Scientist: The binder covers a patch of a recombinase where helices meet a loop, with hydrophobic side chains lying between acidic ones. The target sequence is: MGRSIPVKIGQKEFASKQKARGYYMDQRPDVKAVGIISEGDYFEELKELFTLYCDSCPGWELNGHLIKHFTVQNEPRFTNGRWVSHPCYKVQLSNGELRPFSVEKAIDAIVKAAAADQQK

The starting nanobody, numbered sequentially, is: QVQLQESGGGLVQAGGSLRLSCAASGSTSSIFLVDWDRQAPGKQRELVATIARTGISRYADSVKGRFTISRDNAKNTVYLQMNSLKPEDTAVYYCNARAKNEGGETENYWGQGTQVTVSS

Structure prediction before any mutation:
Amino acid sequence: MGRSIPVKIGQKEFASKQKARGYYMDQRPDVKAVGIISEGDYFEELKELFTLYCDSCPGWELNGHLIKHFTVQNEPRFTNGRWVSHPCYKVQLSNGELRPFSVEKAIDAIVKAAAADQQK
Amino acid sequence: QVQLQESGGGLVQAGGSLRLSCAASGSTSSIFLVDWDRQAPGKQRELVATIARTGISRYADSVKGRFTISRDNAKNTVYLQMNSLKPEDTAVYYCNARAKNEGGETENYWGQGTQVTVSS
């Protein structure tokens, strides 16, 4: 087994990107079942993830809009020659936008930005 | 095949606290959400708080910052800690367990309710 590089997302540390991805992705069924989350520990953790993503990824800037709540909704996805329903995180912003986002892309962007800073 | 027993209600002065309990028995492994609802005389039942098995939770705006929902999975019990109680919190509080049957359909199980009375 090769060595994994720890990943920090806000105040949380993970042994690897895959552990970080799994942490957020595995909670999608509960967020979907609850409906929306707008407070509590997991809300703050998602807010941290999304804020860092926005800071690390050009074109995803919050531009002063506030994060109101998170939800999980199914989105169609074309996989292996057919359409499947895929649960997707979405963030409700204060400007009325309900924006889907990928946990994997968010984590990749955050890790890439952190690595670039260390190479200065 | 799920039975719920609420407890912890009573009379308390404004500003006081109560802790409600909802103990589940029977086929509890199929429960995926537990709600606390309340109904004041002459009013419609309203959602107070919801908790998933993992602890992910949601609150009504009227109770945010004052009420905390939590669970003890070993005891199959969900709690509602109610702080800074106000006379408008006076109601019968009901727990509702949402469970999946073998066909994947959602079934709702309700407790009998527990009276909370907040005096000025």

What holds them together?

Colleague: Mostly the binder's CDR2. Ala52 and Thr54 meet target Asp30, Ile56 nestles among Gln27, Val31, Val34 and Tyr42, and Arg58 reaches Val34 and Ile36. Binder Tyr59 and framework Lys64 lie by target Glu39, while Phe32 and Leu33 of CDR1 cover target Ala33. All structures are models, and binding effects are predicted from their interfaces rather than measured.

Scientist: What does the replacement T50L do in CDR2?

Colleague: Computed binding goes up. Threonine only grazes target Val34, whereas the longer, nonpolar leucine rests against it, probably a better hydrophobic match. Binder Thr54 also gains a backbone hydrogen bond to Asp30. This becomes the working design.

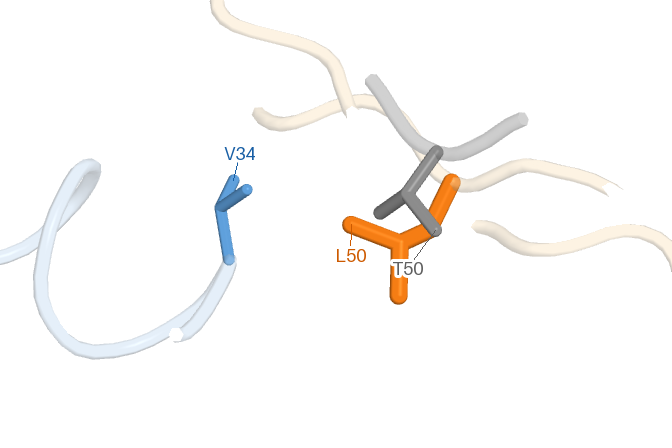
T50L beside target Val34, with the old side chain gray, the new one orange and target residues blue. Here and below, any dashes link polar atoms that lie close in one sampled model; the text follows the consensus of the predictions, so the two can differ.

Scientist: And R58Q, in the same loop?

Colleague: It is predicted to bind far worse. Arginine hydrogen-bonds to the backbone of target Val34 and lies against Val34 and Ile36. With the shorter, neutral glutamine, no reliable bound arrangement emerges, so Arg58 stays.

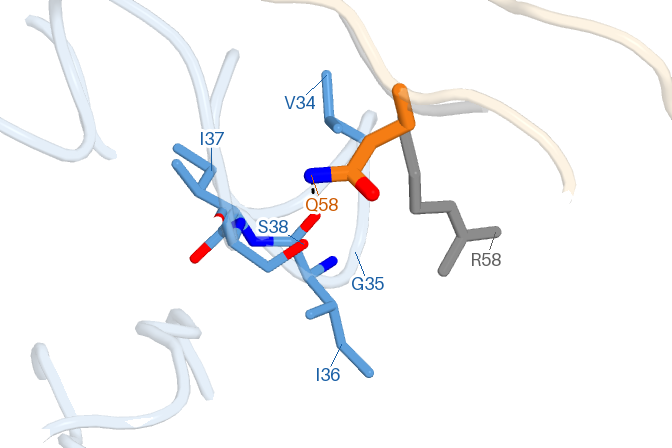
R58Q with target residues Val34 through Ser38.

Scientist: What about R58G?

Colleague: That is expected to reduce affinity sharply, and the binder's placement is uncertain. Glycine has no side chain, so it presumably forfeits both arginine's hydrogen bond and its packing.

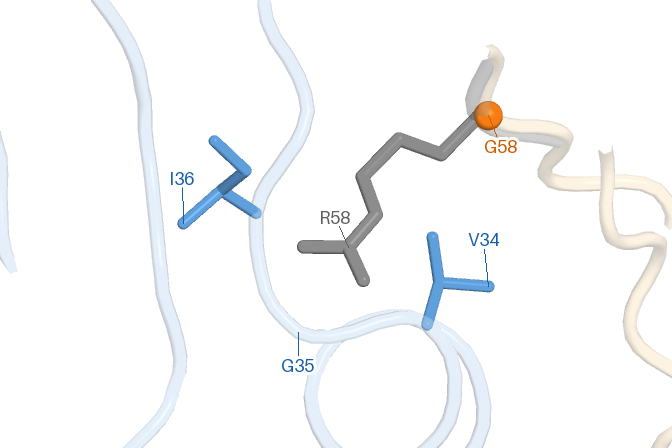
R58G laid onto the earlier design's pose, with target Val34, Gly35 and Ile36.

Scientist: How does Y59I fare next door?

Colleague: Computed binding is essentially unchanged. Tyrosine and isoleucine both just brush target Glu39, suggesting the ring contributes little here. Binder Thr54 loses its backbone hydrogen bond, and the working design keeps tyrosine.

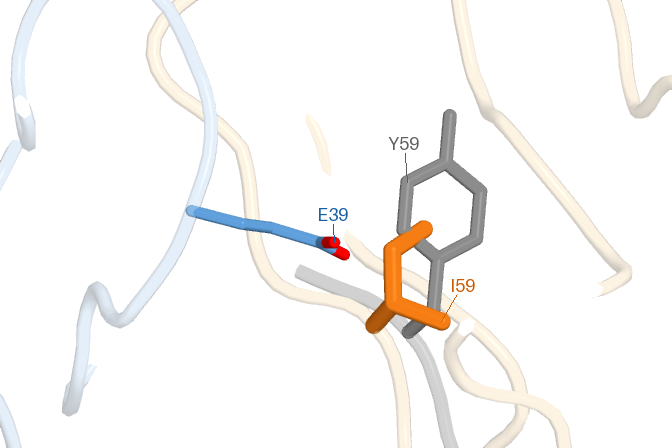
Y59I near target Glu39.

Scientist: Suppose we make R53Y+I56F, both in CDR2.

Colleague: The pair is predicted to bind much worse. Arg53 only skims target Asp30, while Ile56 sits against Val34 and Tyr42. The variant has no dependable pose. Phenylalanine might crowd isoleucine's niche, but this trial cannot separate the replacements.

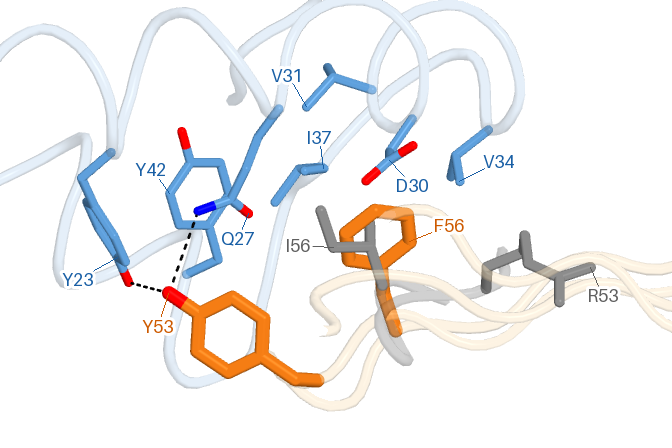
R53Y+I56F with target residues including Gln27, Asp30, Val34 and Tyr42.

Scientist: What happens with R58N?

Colleague: Predicted affinity stays about level. Asparagine hydrogen-bonds to the backbone of both Val34 and Ile36 and still contacts both residues, so a positive charge seems dispensable. Elsewhere, binder Ile56 and Tyr59 gain packing with target Val31 and Glu39, while Phe32 loses Ala33 and Thr54 loses its backbone bond. The working design retains arginine.

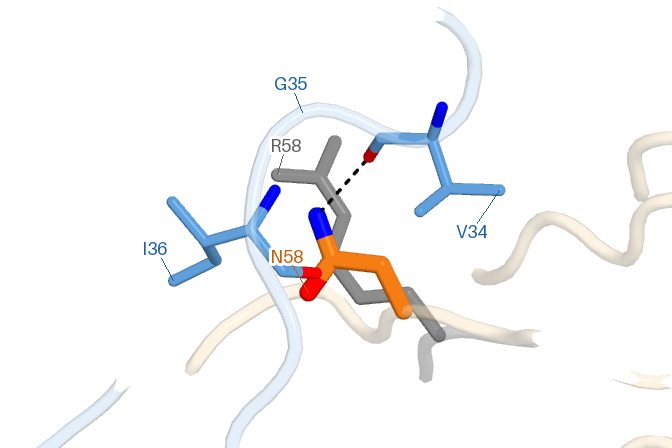
R58N with target Val34, Gly35 and Ile36.

Scientist: And T54S+R98K, spanning CDR2 and CDR3?

Colleague: Together they are expected to enhance affinity. Serine keeps both of threonine's hydrogen bonds to target Asp30 but, lacking the methyl group, gives up the packing. Neither arginine nor lysine at 98 touches the target consistently. The contacts don't explain the gain, and neither replacement can be credited alone. Both join the working design.

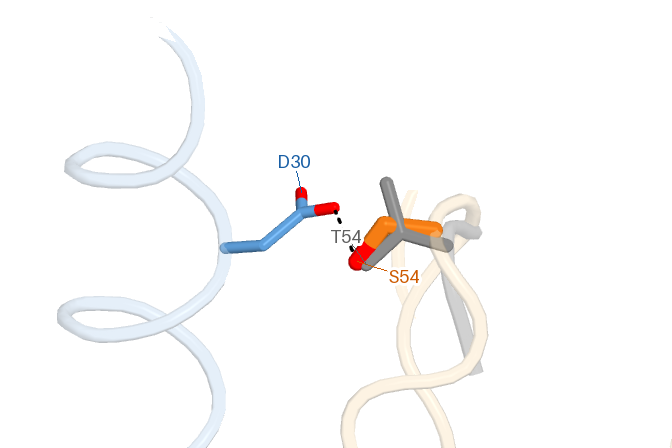
T54S beside target Asp30.

Scientist: How about L33Y+A52H, in CDR1 and CDR2?

Colleague: Computed binding drops steeply. Leu33 originally lies against target Ala33, and Ala52 against Asp30, but the variant finds no convincing position. Both replacements add rings, so crowding is plausible, though either could be responsible.

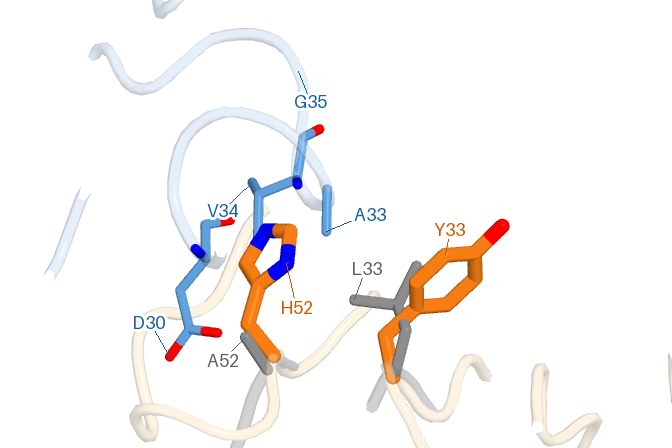
L33Y+A52H laid onto the earlier design's pose, with target Asp30, Ala33, Val34 and Gly35.

Scientist: What does R58Q do in the updated working design?

Colleague: It is again predicted to bind far worse. This time glutamine contacts Val34 and Ile36, but hydrogen-bonds to the backbone of Ile36 instead of Val34. Binder Ile56 gains contact with target Ile37. Since asparagine kept the Val34 bond and held level, that particular bond may matter.

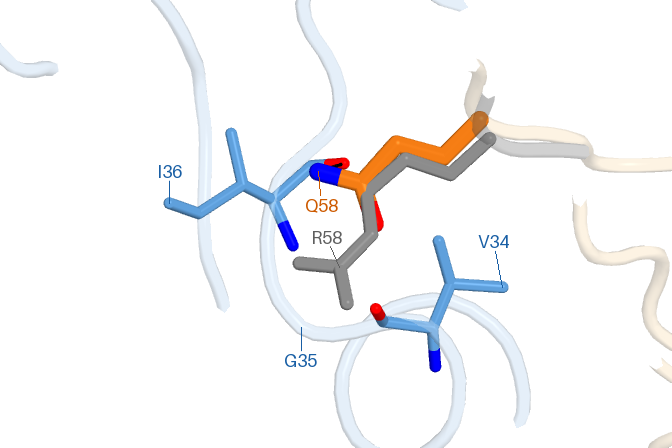
R58Q with target Val34, Gly35 and Ile36.

Scientist: And R58L+N101D, which also alters CDR3?

Colleague: Expect a large loss of predicted affinity. Leucine's side chain cannot form arginine's hydrogen bond and hardly reaches Val34 or Ile36, although binder Ile56 picks up Ile37. Position 101 has no lasting target contact before or after. The visible loss is at 58, but this trial doesn't isolate it.

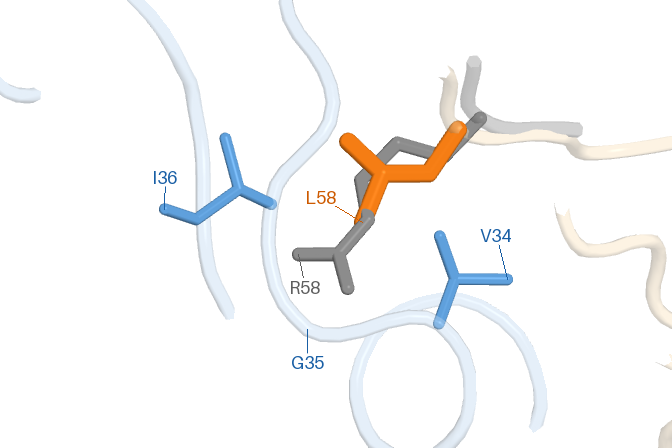
R58L with target Val34, Gly35 and Ile36.

Scientist: Where does F32S+Y59F leave us?

Colleague: With much lower computed binding. Binder Phe32 covers target Ala33 and Tyr59 leans on Glu39 in the working design, while the variant's pose is unresolved. Serine removes a hydrophobic ring and phenylalanine only a hydroxyl. Given the earlier tolerance of Y59I, I suspect F32S, but that is an inference.

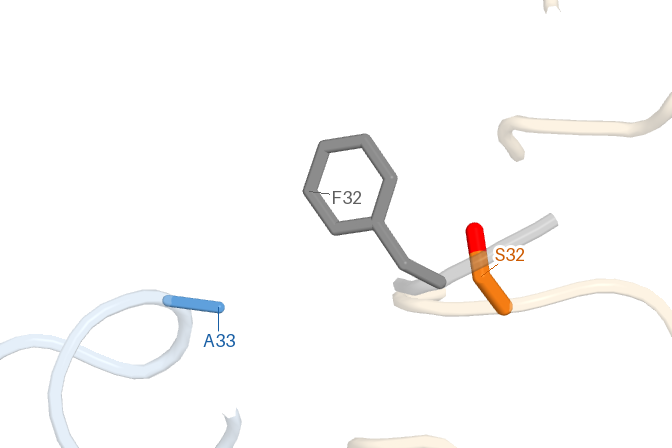
F32S laid onto the earlier design's pose, with target Ala33.

Scientist: What about S54H?

Colleague: It is expected to reduce affinity greatly. Yet histidine keeps both hydrogen bonds to target Asp30 and adds packing there, as does binder Ile56. These contacts don't account for the loss. Perhaps the ring fits less comfortably than a small hydroxyl-bearing side chain. Ser54 stays.

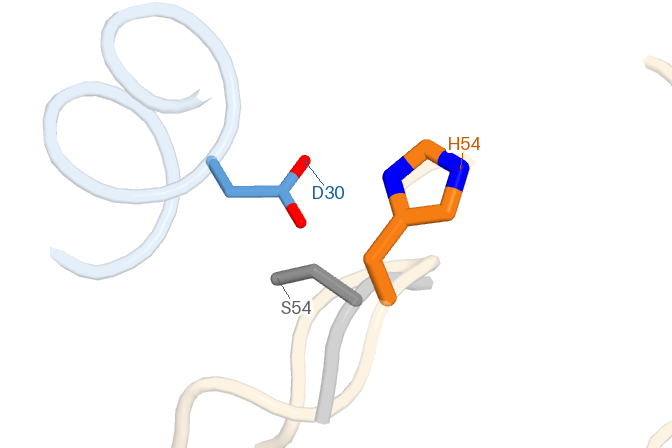
S54H beside target Asp30.

Scientist: And the combination L33V+R58Y?

Colleague: Computed binding falls a long way, and no trustworthy pose remains. Valine shortens the side chain that meets target Ala33, while tyrosine puts a rigid ring where flexible arginine reaches the Val34 backbone. Either could contribute.

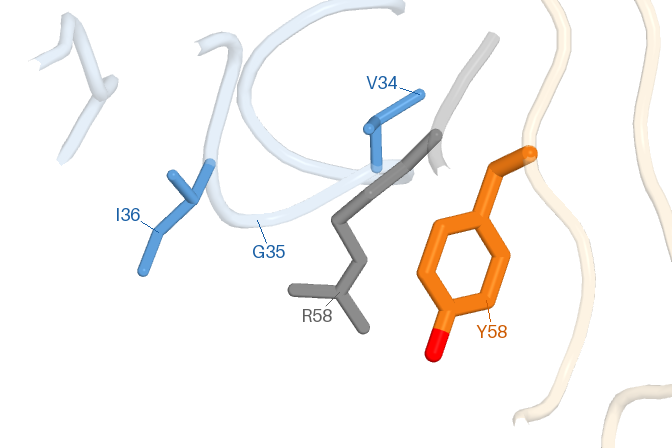
R58Y with target Val34, Gly35 and Ile36.

Scientist: How do the neighbors R58F+Y59T behave?

Colleague: That variant is predicted to bind worse. Phenylalanine keeps contact with target Ile36 but loses Val34, including the hydrogen bond. Threonine trades tyrosine's packing for a hydrogen bond to Glu39. Whatever that adds, the pair falls short and is dropped.

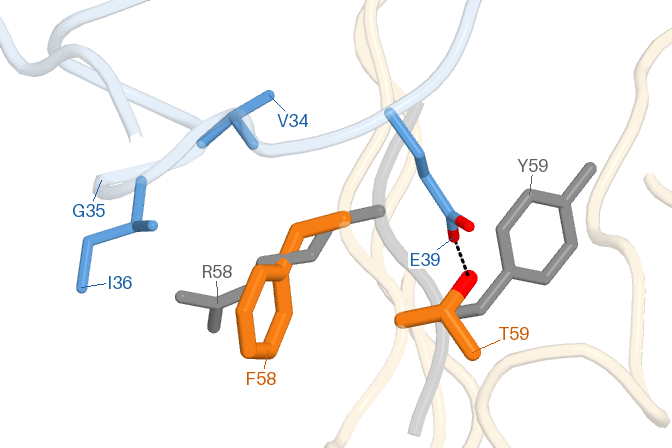
R58F+Y59T with target Val34, Gly35, Ile36 and Glu39.

Scientist: What does R58L do alone?

Colleague: Computed binding goes down sharply, so it needs no help from N101D. Again the hydrogen bond disappears and leucine scarcely meets Val34 or Ile36. Hydrophobicity alone apparently doesn't suit a site that also offers polar backbone.

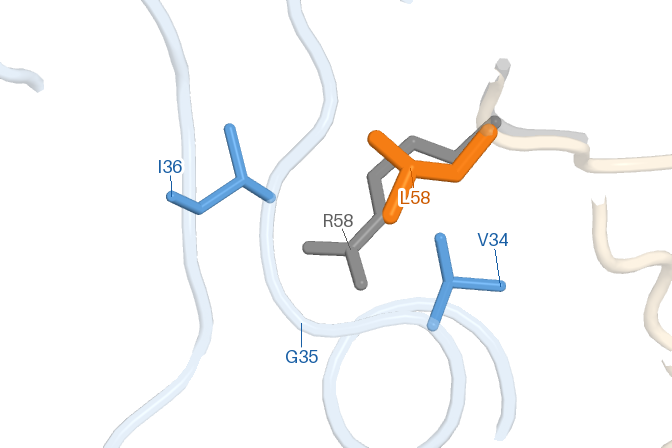
R58L with target Val34, Gly35 and Ile36.

Scientist: And L33G, in CDR1?

Colleague: It is predicted to bind much worse, with no clear binding arrangement. Glycine removes the side chain covering target Ala33 and may also loosen the binder's backbone. This single replacement suggests Leu33 matters despite its modest contact.

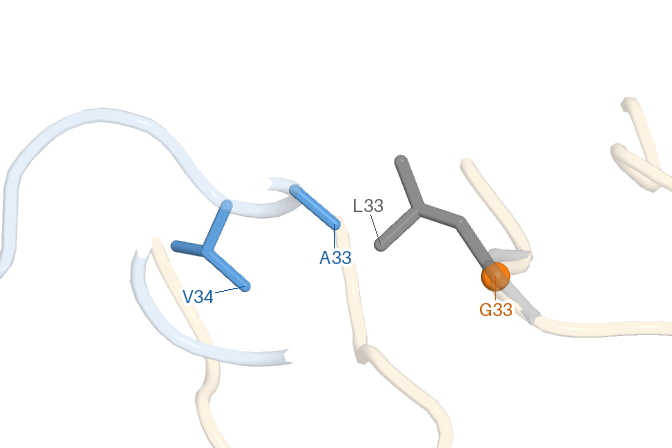
L33G laid onto the earlier design's pose, with target Ala33 and Val34.

Scientist: What comes of Y59R?

Colleague: It is expected to enhance affinity. Tyrosine merely rests against target Glu39, whereas arginine forms a salt bridge with it. A positive charge probably suits that carboxylate better than tyrosine or isoleucine does. The working design takes this replacement.

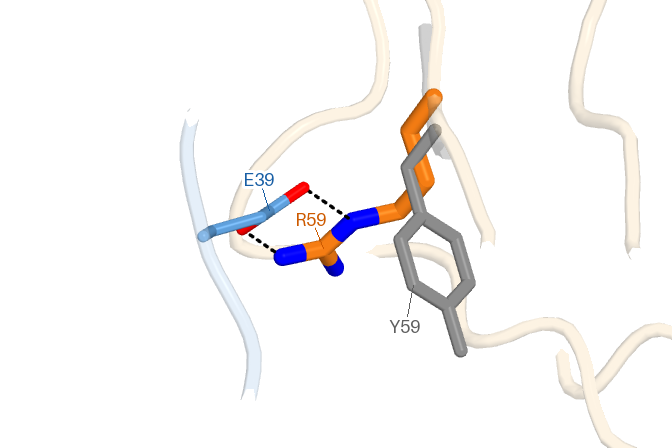
Y59R beside target Glu39.

Scientist: Which design comes out best overall?

Colleague: The one carrying T50L+T54S+Y59R+R98K. It is predicted to bind far better than the start, with a confidently modelled interface. Its sequence is: QVQLQESGGGLVQAGGSLRLSCAASGSTSSIFLVDWDRQAPGKQRELVALIARSGISRRADSVKGRFTISRDNAKNTVYLQMNSLKPEDTAVYYCNAKAKNEGGETENYWGQGTQVTVSS

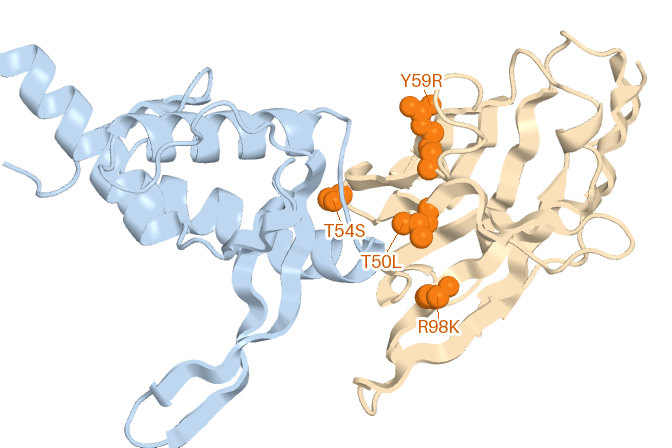
The whole final complex, with the target pale blue, the binder pale orange and side chains that differ from the start as orange spheres.

Scientist: So what does this target want from a binder?

Colleague: The predictions favor hydrophobic cover over target Ala33 and Val34, supplied by binder Phe32, Leu33, Leu50 and Ile56, with polar partners around it. By target Asp30, they favor a small hydrogen-bonding residue at 54, alongside Ala52. Position 58 appears to need a side chain that both packs and bonds to the Val34 backbone, as arginine and asparagine do. Arginine at 59 complements target Glu39, while binder Lys64 hydrogen-bonds to Ser38.

They disfavor glycine at 33, histidine at 54, and glutamine, glycine or leucine at 58. New rings at 33, 52, 56 or 58 and serine at 32 also look risky, though those appear only in paired replacements.